Researcher: The surface this nanobody covers, on a transcriptional regulator from Halorubellus, is made of loops, strands and helix edges, with acidic side chains around a run of alanine and proline.
The target sequence is: MSPDVSDLSLEKRVVLLGLASLEAEDGTPAHAPRVRRSCSERVAPHSEAVVGTLDEATVARALNELDASGHVDRVTPDTTSAVGKGRPEFALAAPTDAALSALGDDDALADAVDAVRDAT
The starting nanobody is: QVQLQESGGGLVQAGESLRLSCAASGGTSSINVMGWFRQAPGKEREFVASIRLSTGSSYAMDFVKGRFTISRDNSKNTLYLQMNSLKPEDTAVYYCAAGRGYARSGPAEKYDYWGQGTQVTVSS

The predicted pose of the binder on its target:
């Protein structure tokens, strides 16, 4: 059964797809700047509804909210020092293909999802 | 080369429990995800549950959620699947799989290493 993304805002769905694109290429866990770059480079070109204006603070907030709602896992390498300087990193909670299927049901993102699948 | 060996399958009655084990050996430091798949006769292999080894974060599909629990014994490189309240539709060959990437993937071709499988048969 695919994860339920129907209650997520478009911003959160875009961020989730940007993370899924990275994970499909074994690029997770990823921090917010890398996810932002994925959104601008891999999602926005394939969706007219997506504007290329997501800033890093918006992406970071979306990732934390997605973690809180169970759509992503916050993943911190065990080598993080006791002084705690590592940035939060994230990976999908669900299997990549289940997340892509759920996101692809949204007409606004369907072409972007197809592009992510074709690239893998 | 990583090798995976499942055990613990068998024939049980509906409502009973089984615990599957998967022993991992050989070069396991490169593995980031381990999980269980199952395949009933004439059907495609389907993803059941996985665990990320670095964090212990687990995910299980809704059709087994609340009945199956995935876990790992870090000291023994052993993955477990505790299967409770078994139903006839759980009858399948169960496979242990491992991947070097962080992705949990439903498509079986995304996993690098596989066990031979262990049969679970649940009679009514």
């Amino acid at each position: 059964m695919s994860p339920d993304v129907s209650d997520l805002s478009l911003e959160k769905r875009v961020v989730l797809l940007g993370l899924a694109s990275l994970e499909a290429e074994d690029g997770t866990p990823a921090h917010a700047p890398r996810v932002r770059r994925s959104c601008s480079e891999r999602v926005a070109p394939h969706s007219e509804a997506v504007v290329g204006t997501l800033d890093e603070a918006t992406v970071a907030r979306a990732l934390n909210e997605l973690d809180a709602s169970g759509h992503v896992d916050r993943v911190t390498p065990d080598t993080t020092s006791a002084v705690g300087k590592g940035r939060p990193e994230f990976a999908l909670a669900a299997p990549t293909d289940a997340a892509l299927s759920a996101l692809g049901d949204d007409d606004a993102l369907a072409d972007a999802v197809d592009a992510v699948r074709d690239a893998t | 080369q990583v090798q995976l060996q499942e055990s613990g399958g068998g024939l049980v009655q509906a409502g009973e429990s089984l615990r599957l084990s998967c022993a991992a050996s050989g070069g396991t430091s490169s593995i980031n995800v381990m999980g269980w798949f199952r395949q009933a006769p004439g059907k495609e292999r389907e993803f059941v549950a996985s665990i990320r080894l670095s964090t212990g974060s687990s995910y299980a599909m809704d059709f087994v959620k609340g009945r199956f629990t995935i876990s790992r014994d870090n000291s023994k490189n052993t993955l477990y699947l505790q299967m409770n309240s078994l139903k006839p539709e759980d009858t399948a060959v169960y496979y242990c799989a491992a991947g070097r990437g962080y992705a949990r993937s439903g498509p079986a071709e995304k996993y690098d290493y596989w066990g031979q499988g262990t049969q679970v048969t649940v009679s009514s």

Modeller: Every structure and binding outcome here is computed, not measured. Numbering is sequential along each chain, not by an antibody scheme. The binder's CDR2 meets target Asp73 and Val75, while CDR3 reaches from target Glu23 and Pro29 to Asp97. Both loops touch the target's Ala93 to Pro95 strip.

Researcher: The first trial puts tyrosine in place of Ser54, a CDR2 residue that grazes target Val75. What happens?

Modeller: Predicted affinity falls, and the complex has no reliable pose. The ring may be too bulky here, but there are no trustworthy contacts to check.

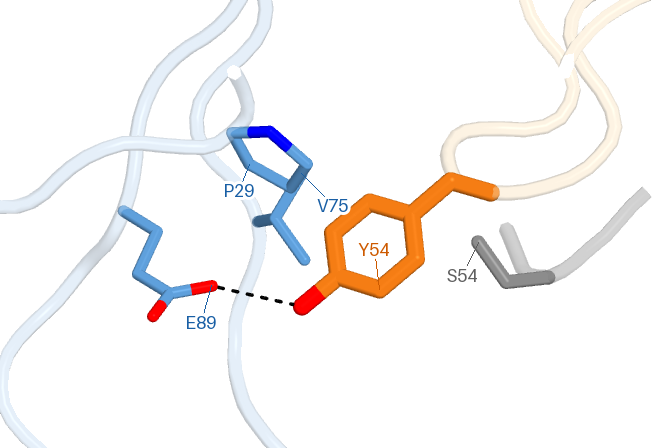
Tyrosine in place of Ser54 near target Pro29, Val75 and Glu89, with the old side chain gray, the new one orange and target residues blue. In every panel, a dashed line is a polar contact in that particular model; the text goes by what most predictions agree on, which may be fewer bonds.

Researcher: What about tryptophan in place of Tyr59, methionine in place of Tyr102 and histidine in place of Ala103? Tyr59, in CDR2, lies on the strip. In CDR3, Tyr102 touches target Thr28 and Pro29, and Ala103 touches Glu23.

Modeller: This is expected to be a weaker binder. Its placement is uncertain, and no single substitution can be blamed.

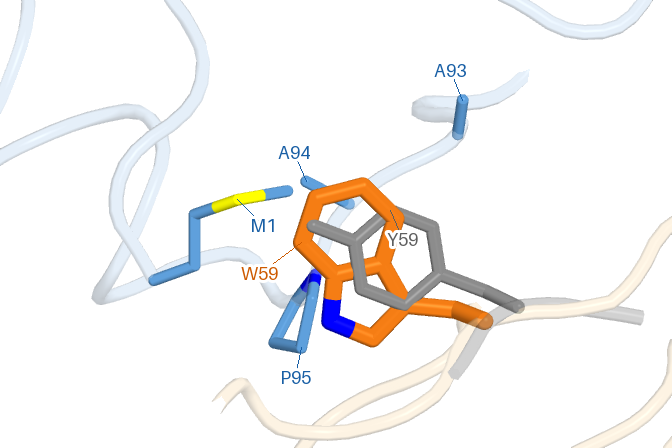
Tryptophan in place of Tyr59, beside target Met1, Ala93, Ala94 and Pro95.

Researcher: And lysine alone in place of Tyr59, on that same strip?

Modeller: Predicted binding is reduced, again without a dependable pose. A charged, flexible chain is probably a poor replacement for a ring covering alanine and proline.

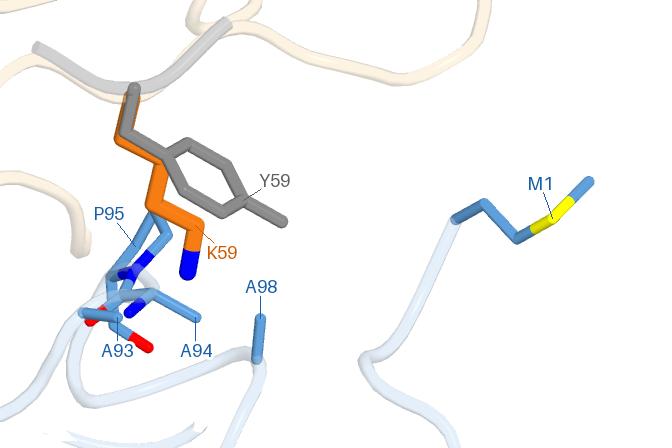
Lysine in place of Tyr59, overlaid on the earlier design's pose, near target Met1, Ala93 to Pro95 and Ala98.

Researcher: Next is leucine in place of Arg104. This CDR3 arginine makes a salt bridge with target Asp73, hydrogen-bonds to the backbone of Ala93 and Thr96, and rests against Ala93 and Pro95.

Modeller: Predicted affinity rises sharply, making this the current lead. Leu104 lies along target Ala93, Ala94 and Pro95, and binder Thr55 gains a hydrogen bond to Asp73. The binder loses Arg52's salt bridge to Glu23 and Gly106's bond to Asp97. The nonpolar strip probably suits leucine better than a charge, especially as Arg52 already pairs with Asp73.

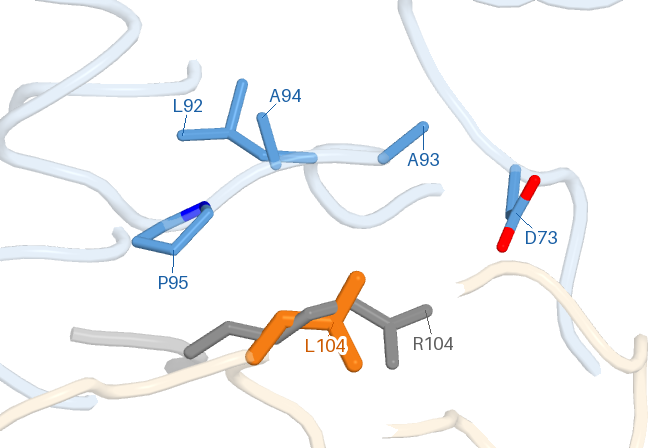
Leucine in place of Arg104, with target Asp73 and Leu92 to Pro95.

Researcher: What does asparagine do in place of Ser57, which hydrogen-bonds from CDR2 to target Asp73?

Modeller: Predicted binding is essentially unchanged, so the current lead stands. Asn57 touches Asp73 without the hydrogen bond, apparently an even trade.

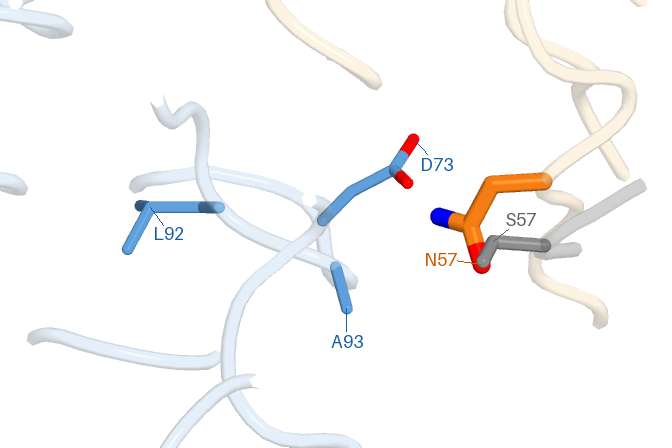
Asparagine in place of Ser57, near target Asp73, Leu92 and Ala93.

Researcher: Now take tryptophan in place of Tyr59, phenylalanine in place of Tyr102 and threonine in place of Gly106. In the current lead, Tyr59 bonds to the target's Met1 backbone and touches Met1, Ala94, Pro95 and Ala98. Tyr102 meets Pro29 and Val75, and Gly106, in CDR3, skims Pro95.

Modeller: This is expected to be a stronger binder, and all three are carried forward. Trp59 covers target Met1, Pro3, Ala94 and Pro95. Phe102 adds Thr28 and Ala91 to its neighbours, and Thr106 settles against Pro95. Broader nonpolar contact plausibly outweighs a lost salt bridge between binder Lys110 and target Asp26, though the credit cannot be divided.

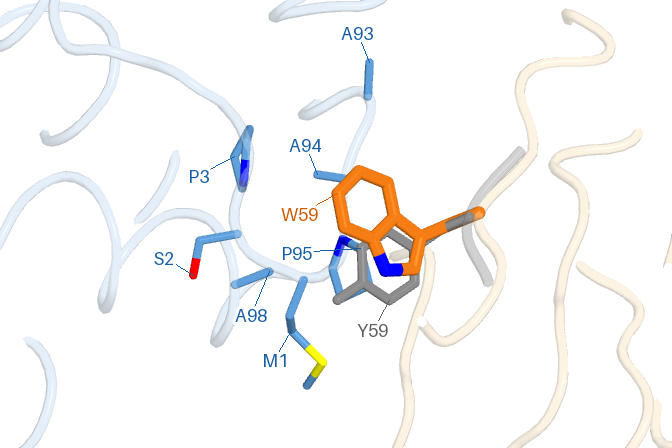
Tryptophan in place of Tyr59, with target Met1 to Pro3, Ala93 to Pro95 and Ala98.

Researcher: On this background, what about asparagine in place of Ser57, which still bonds to target Asp73?

Modeller: Predicted binding is improved, and Asn57 joins the current lead. It touches Asp73 and Ala93 and hydrogen-bonds to the Ala93 backbone, while binder Leu104 eases off Ala93. That bond, absent in the earlier trial, may explain the gain. A substitution's value can depend on its neighbours.

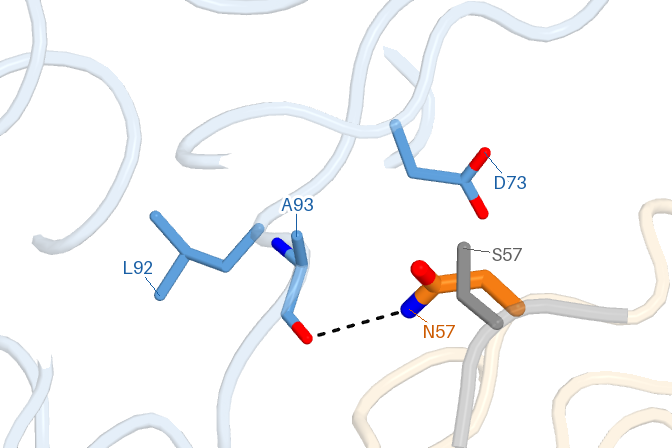
Asparagine in place of Ser57, beside target Asp73, Leu92 and Ala93.

Researcher: Suppose valine goes in place of Leu104, which now only brushes target Glu23 and Leu92 through Thr96.

Modeller: Predicted affinity falls. Val104 does rest on Pro95, so the contacts don't explain the loss. Perhaps leucine's longer reach fills the space better.

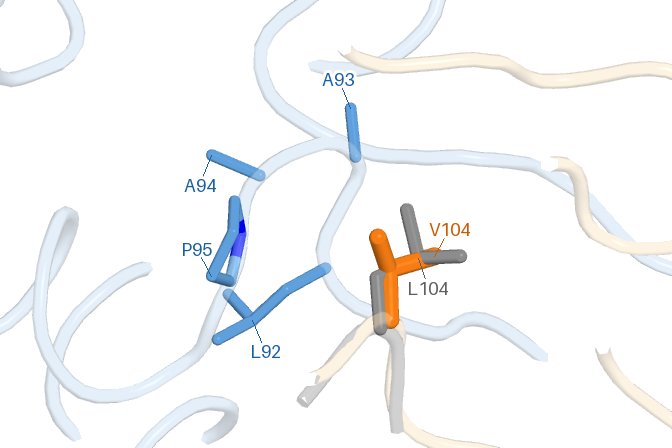
Valine in place of Leu104, against target Leu92 to Pro95.

Researcher: How about arginine in place of Gly101 and serine in place of Ala108? Neither CDR3 residue has a steady target contact.

Modeller: Predicted binding stays about level, and neither is kept. Arg101 forms a salt bridge with target Asp26, while Ser108 makes no lasting contact. An exposed charge pair may barely repay the cost of displacing water.

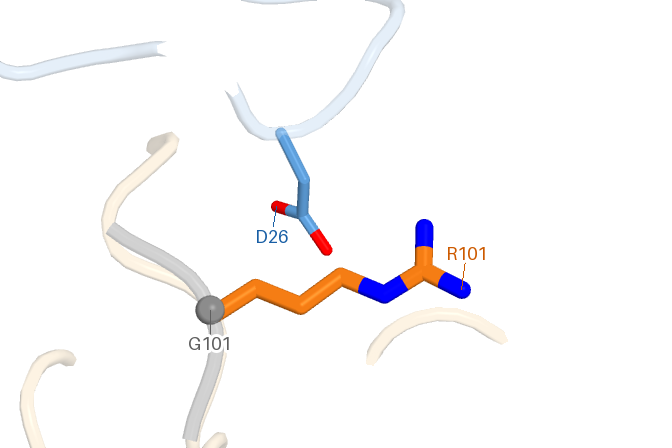
Arginine in place of Gly101, next to target Asp26.

Researcher: And arginine in place of Phe102, whose ring sits among target Thr28, Pro29, Val75 and Ala91?

Modeller: That is expected to be a much weaker binder. Arg102 turns to Asp26 and bonds to the backbone there and at Thr28. Binder Thr55 and Asn57 also lose their bonds to Asp73 and Ala93. The new polar contacts apparently cannot make up for vacating a largely nonpolar patch.

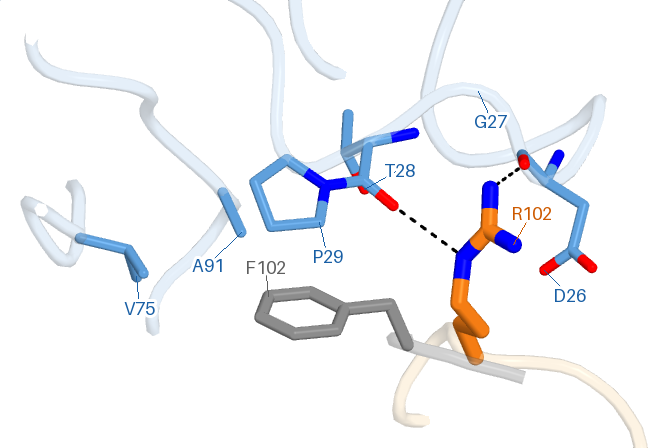
Arginine in place of Phe102, with target Asp26 to Pro29, Val75 and Ala91.

Researcher: What of asparagine in place of that same Phe102, with isoleucine in place of Ser58, a CDR2 residue just grazing target Ala93?

Modeller: Predicted affinity drops steeply. Ile58 finds no steady partner, and Asn102 only skims target Asp26, Thr28 and Pro29. Losing the ring is the likely cause, as with arginine, although Ile58 may contribute.

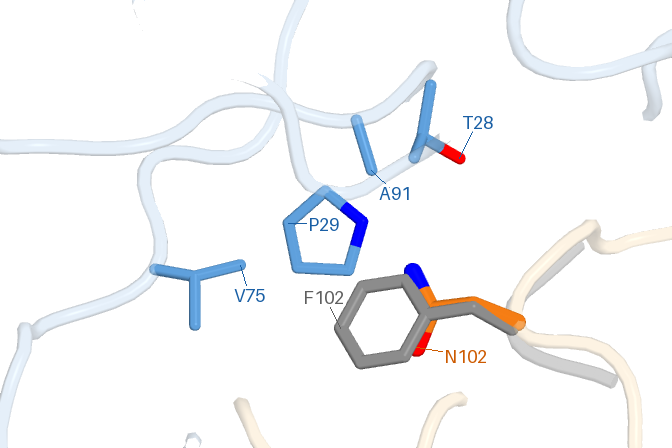
Asparagine in place of Phe102, near target Thr28, Pro29, Val75 and Ala91.

Researcher: Consider threonine in place of Ser58, isoleucine in place of Ala103 and threonine in place of Leu104. Ala103 touches target Glu23, while the other two lightly meet the strip.

Modeller: Predicted binding is greatly reduced, and no convincing pose emerges. All three newcomers branch close to the backbone and might crowd the loops, but their effects cannot be separated.

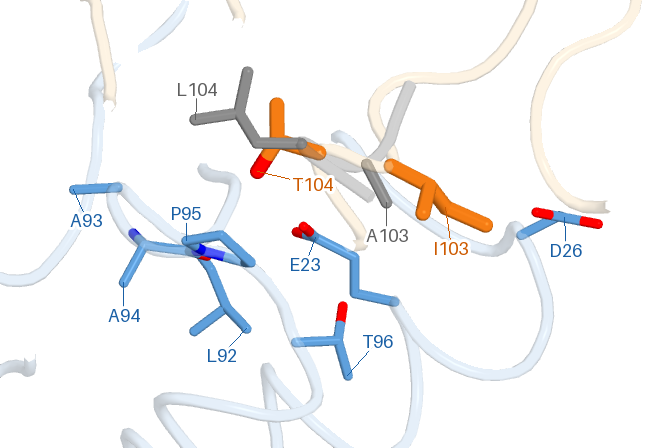
Threonine in place of Leu104 and isoleucine in place of Ala103, with target Glu23, Asp26 and Leu92 to Thr96.

Researcher: In CDR2, take tyrosine in place of Arg52, serine in place of Thr55 and tyrosine in place of Trp59. Arg52 pairs with target Asp73 and bonds to the Leu92 backbone. Thr55 bonds to Asp73 and touches Val75, and Trp59 spans Met1, Pro3, Ala94 and Pro95.

Modeller: Predicted affinity falls a long way, with the binding position left in doubt. I suspect the lost arginine, since tyrosine cannot balance Asp73's charge, but no variant isolates it.

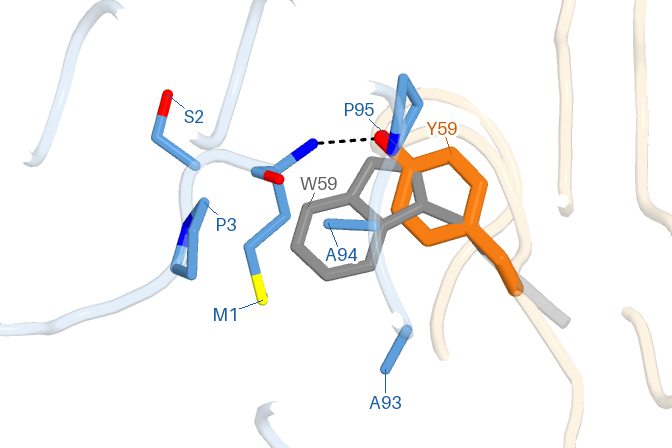
Tyrosine in place of Trp59, beside target Met1 to Pro3 and Ala93 to Pro95.

Researcher: And glycine in place of Ser58, tryptophan in place of Ala103 and isoleucine in place of Leu104? Again, Ala103 meets target Glu23 and the others brush the strip.

Modeller: This is expected to be a far weaker binder. Trp103 touches target Glu23 and Asp26 and bonds to Thr28, Ile104 lies on Ala94 and Pro95, and Gly58 has no stable contact. Meanwhile Thr55 lets go of Asp73, and Asn57 swaps its Ala93 bond for one to Asp73. Added bulk in CDR3 may be shifting CDR2.

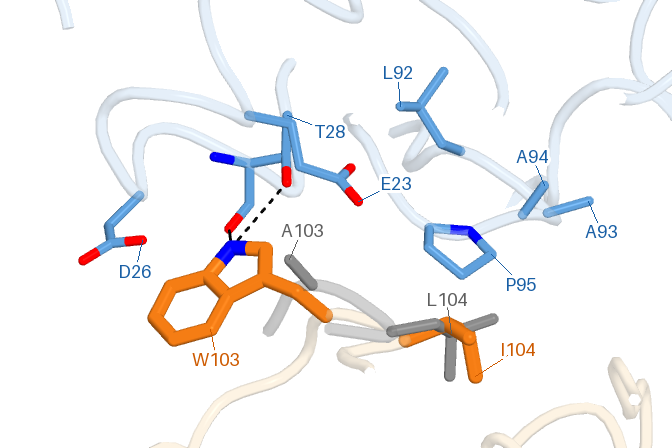
Isoleucine in place of Leu104 and tryptophan in place of Ala103, with target Glu23, Asp26, Thr28 and Leu92 to Pro95.

Researcher: What about arginine in place of Gly101, which has no steady contact, with glycine in place of Ala103, which touches target Glu23?

Modeller: Predicted binding is improved, and both enter the current lead. Arg101 bonds to the backbone of target Glu23 and Ala24 and lies against Asp26, while Gly103 only grazes Glu23 and Thr96. The backbones of binder Phe102 and Leu104 gain bonds to Asp26 and Thr96. Arg101 brought no gain alongside Ser108, so glycine may let the loop settle differently, though it is never tried alone.

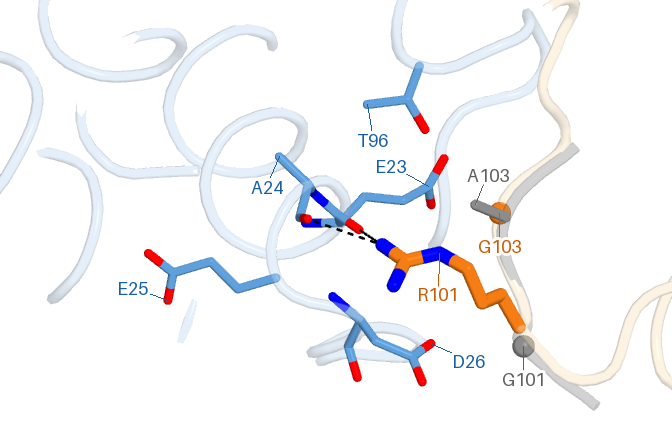
Arginine in place of Gly101 and glycine in place of Ala103, with target Glu23 to Asp26 and Thr96.

Researcher: Which design comes out best overall?

Modeller: That one, carrying Asn57, Trp59, Arg101, Phe102, Gly103, Leu104 and Thr106. Its interface is modelled with confidence, and it is expected to be a much stronger binder than the start.
Its sequence is: QVQLQESGGGLVQAGESLRLSCAASGGTSSINVMGWFRQAPGKEREFVASIRLSTGNSWAMDFVKGRFTISRDNSKNTLYLQMNSLKPEDTAVYYCAAGRRFGLSTPAEKYDYWGQGTQVTVSS

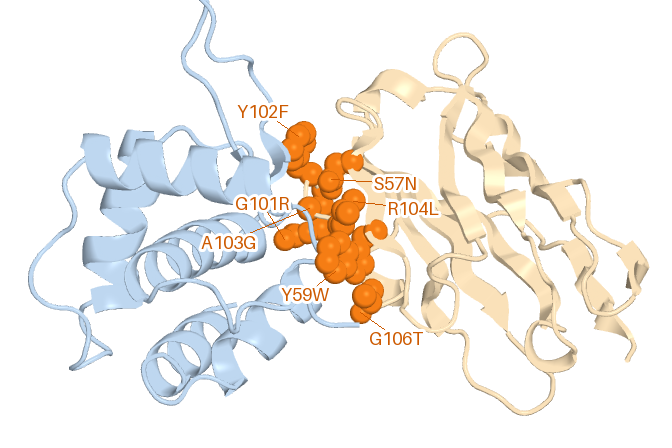
The whole final complex, with the target pale blue, the binder pale orange and side chains that differ from the start as orange spheres.

Researcher: So what does this target want from a binder?

Modeller: The predictions favor nonpolar cover with well-placed hydrogen bonds around it. That means an aromatic at binder position 102 over target Pro29, Val75 and Ala91, and a large ring at 59 and leucine at 104 along the Ala93 to Pro95 strip. Binder Arg52, Thr55 and Asn57 hold target Asp73 and nearby backbone, while Thr106 meets Pro95 and Asp97. Arginine at 101 is favored together with glycine at 103.

They disfavor charged side chains at 59, 102 and 104, tyrosine at 54 and valine at 104. Judging only from combined substitutions, they also disfavor bulk at 103 and replacing Arg52. An extra salt bridge is not enough to raise predicted affinity, especially when it takes the place of nonpolar packing.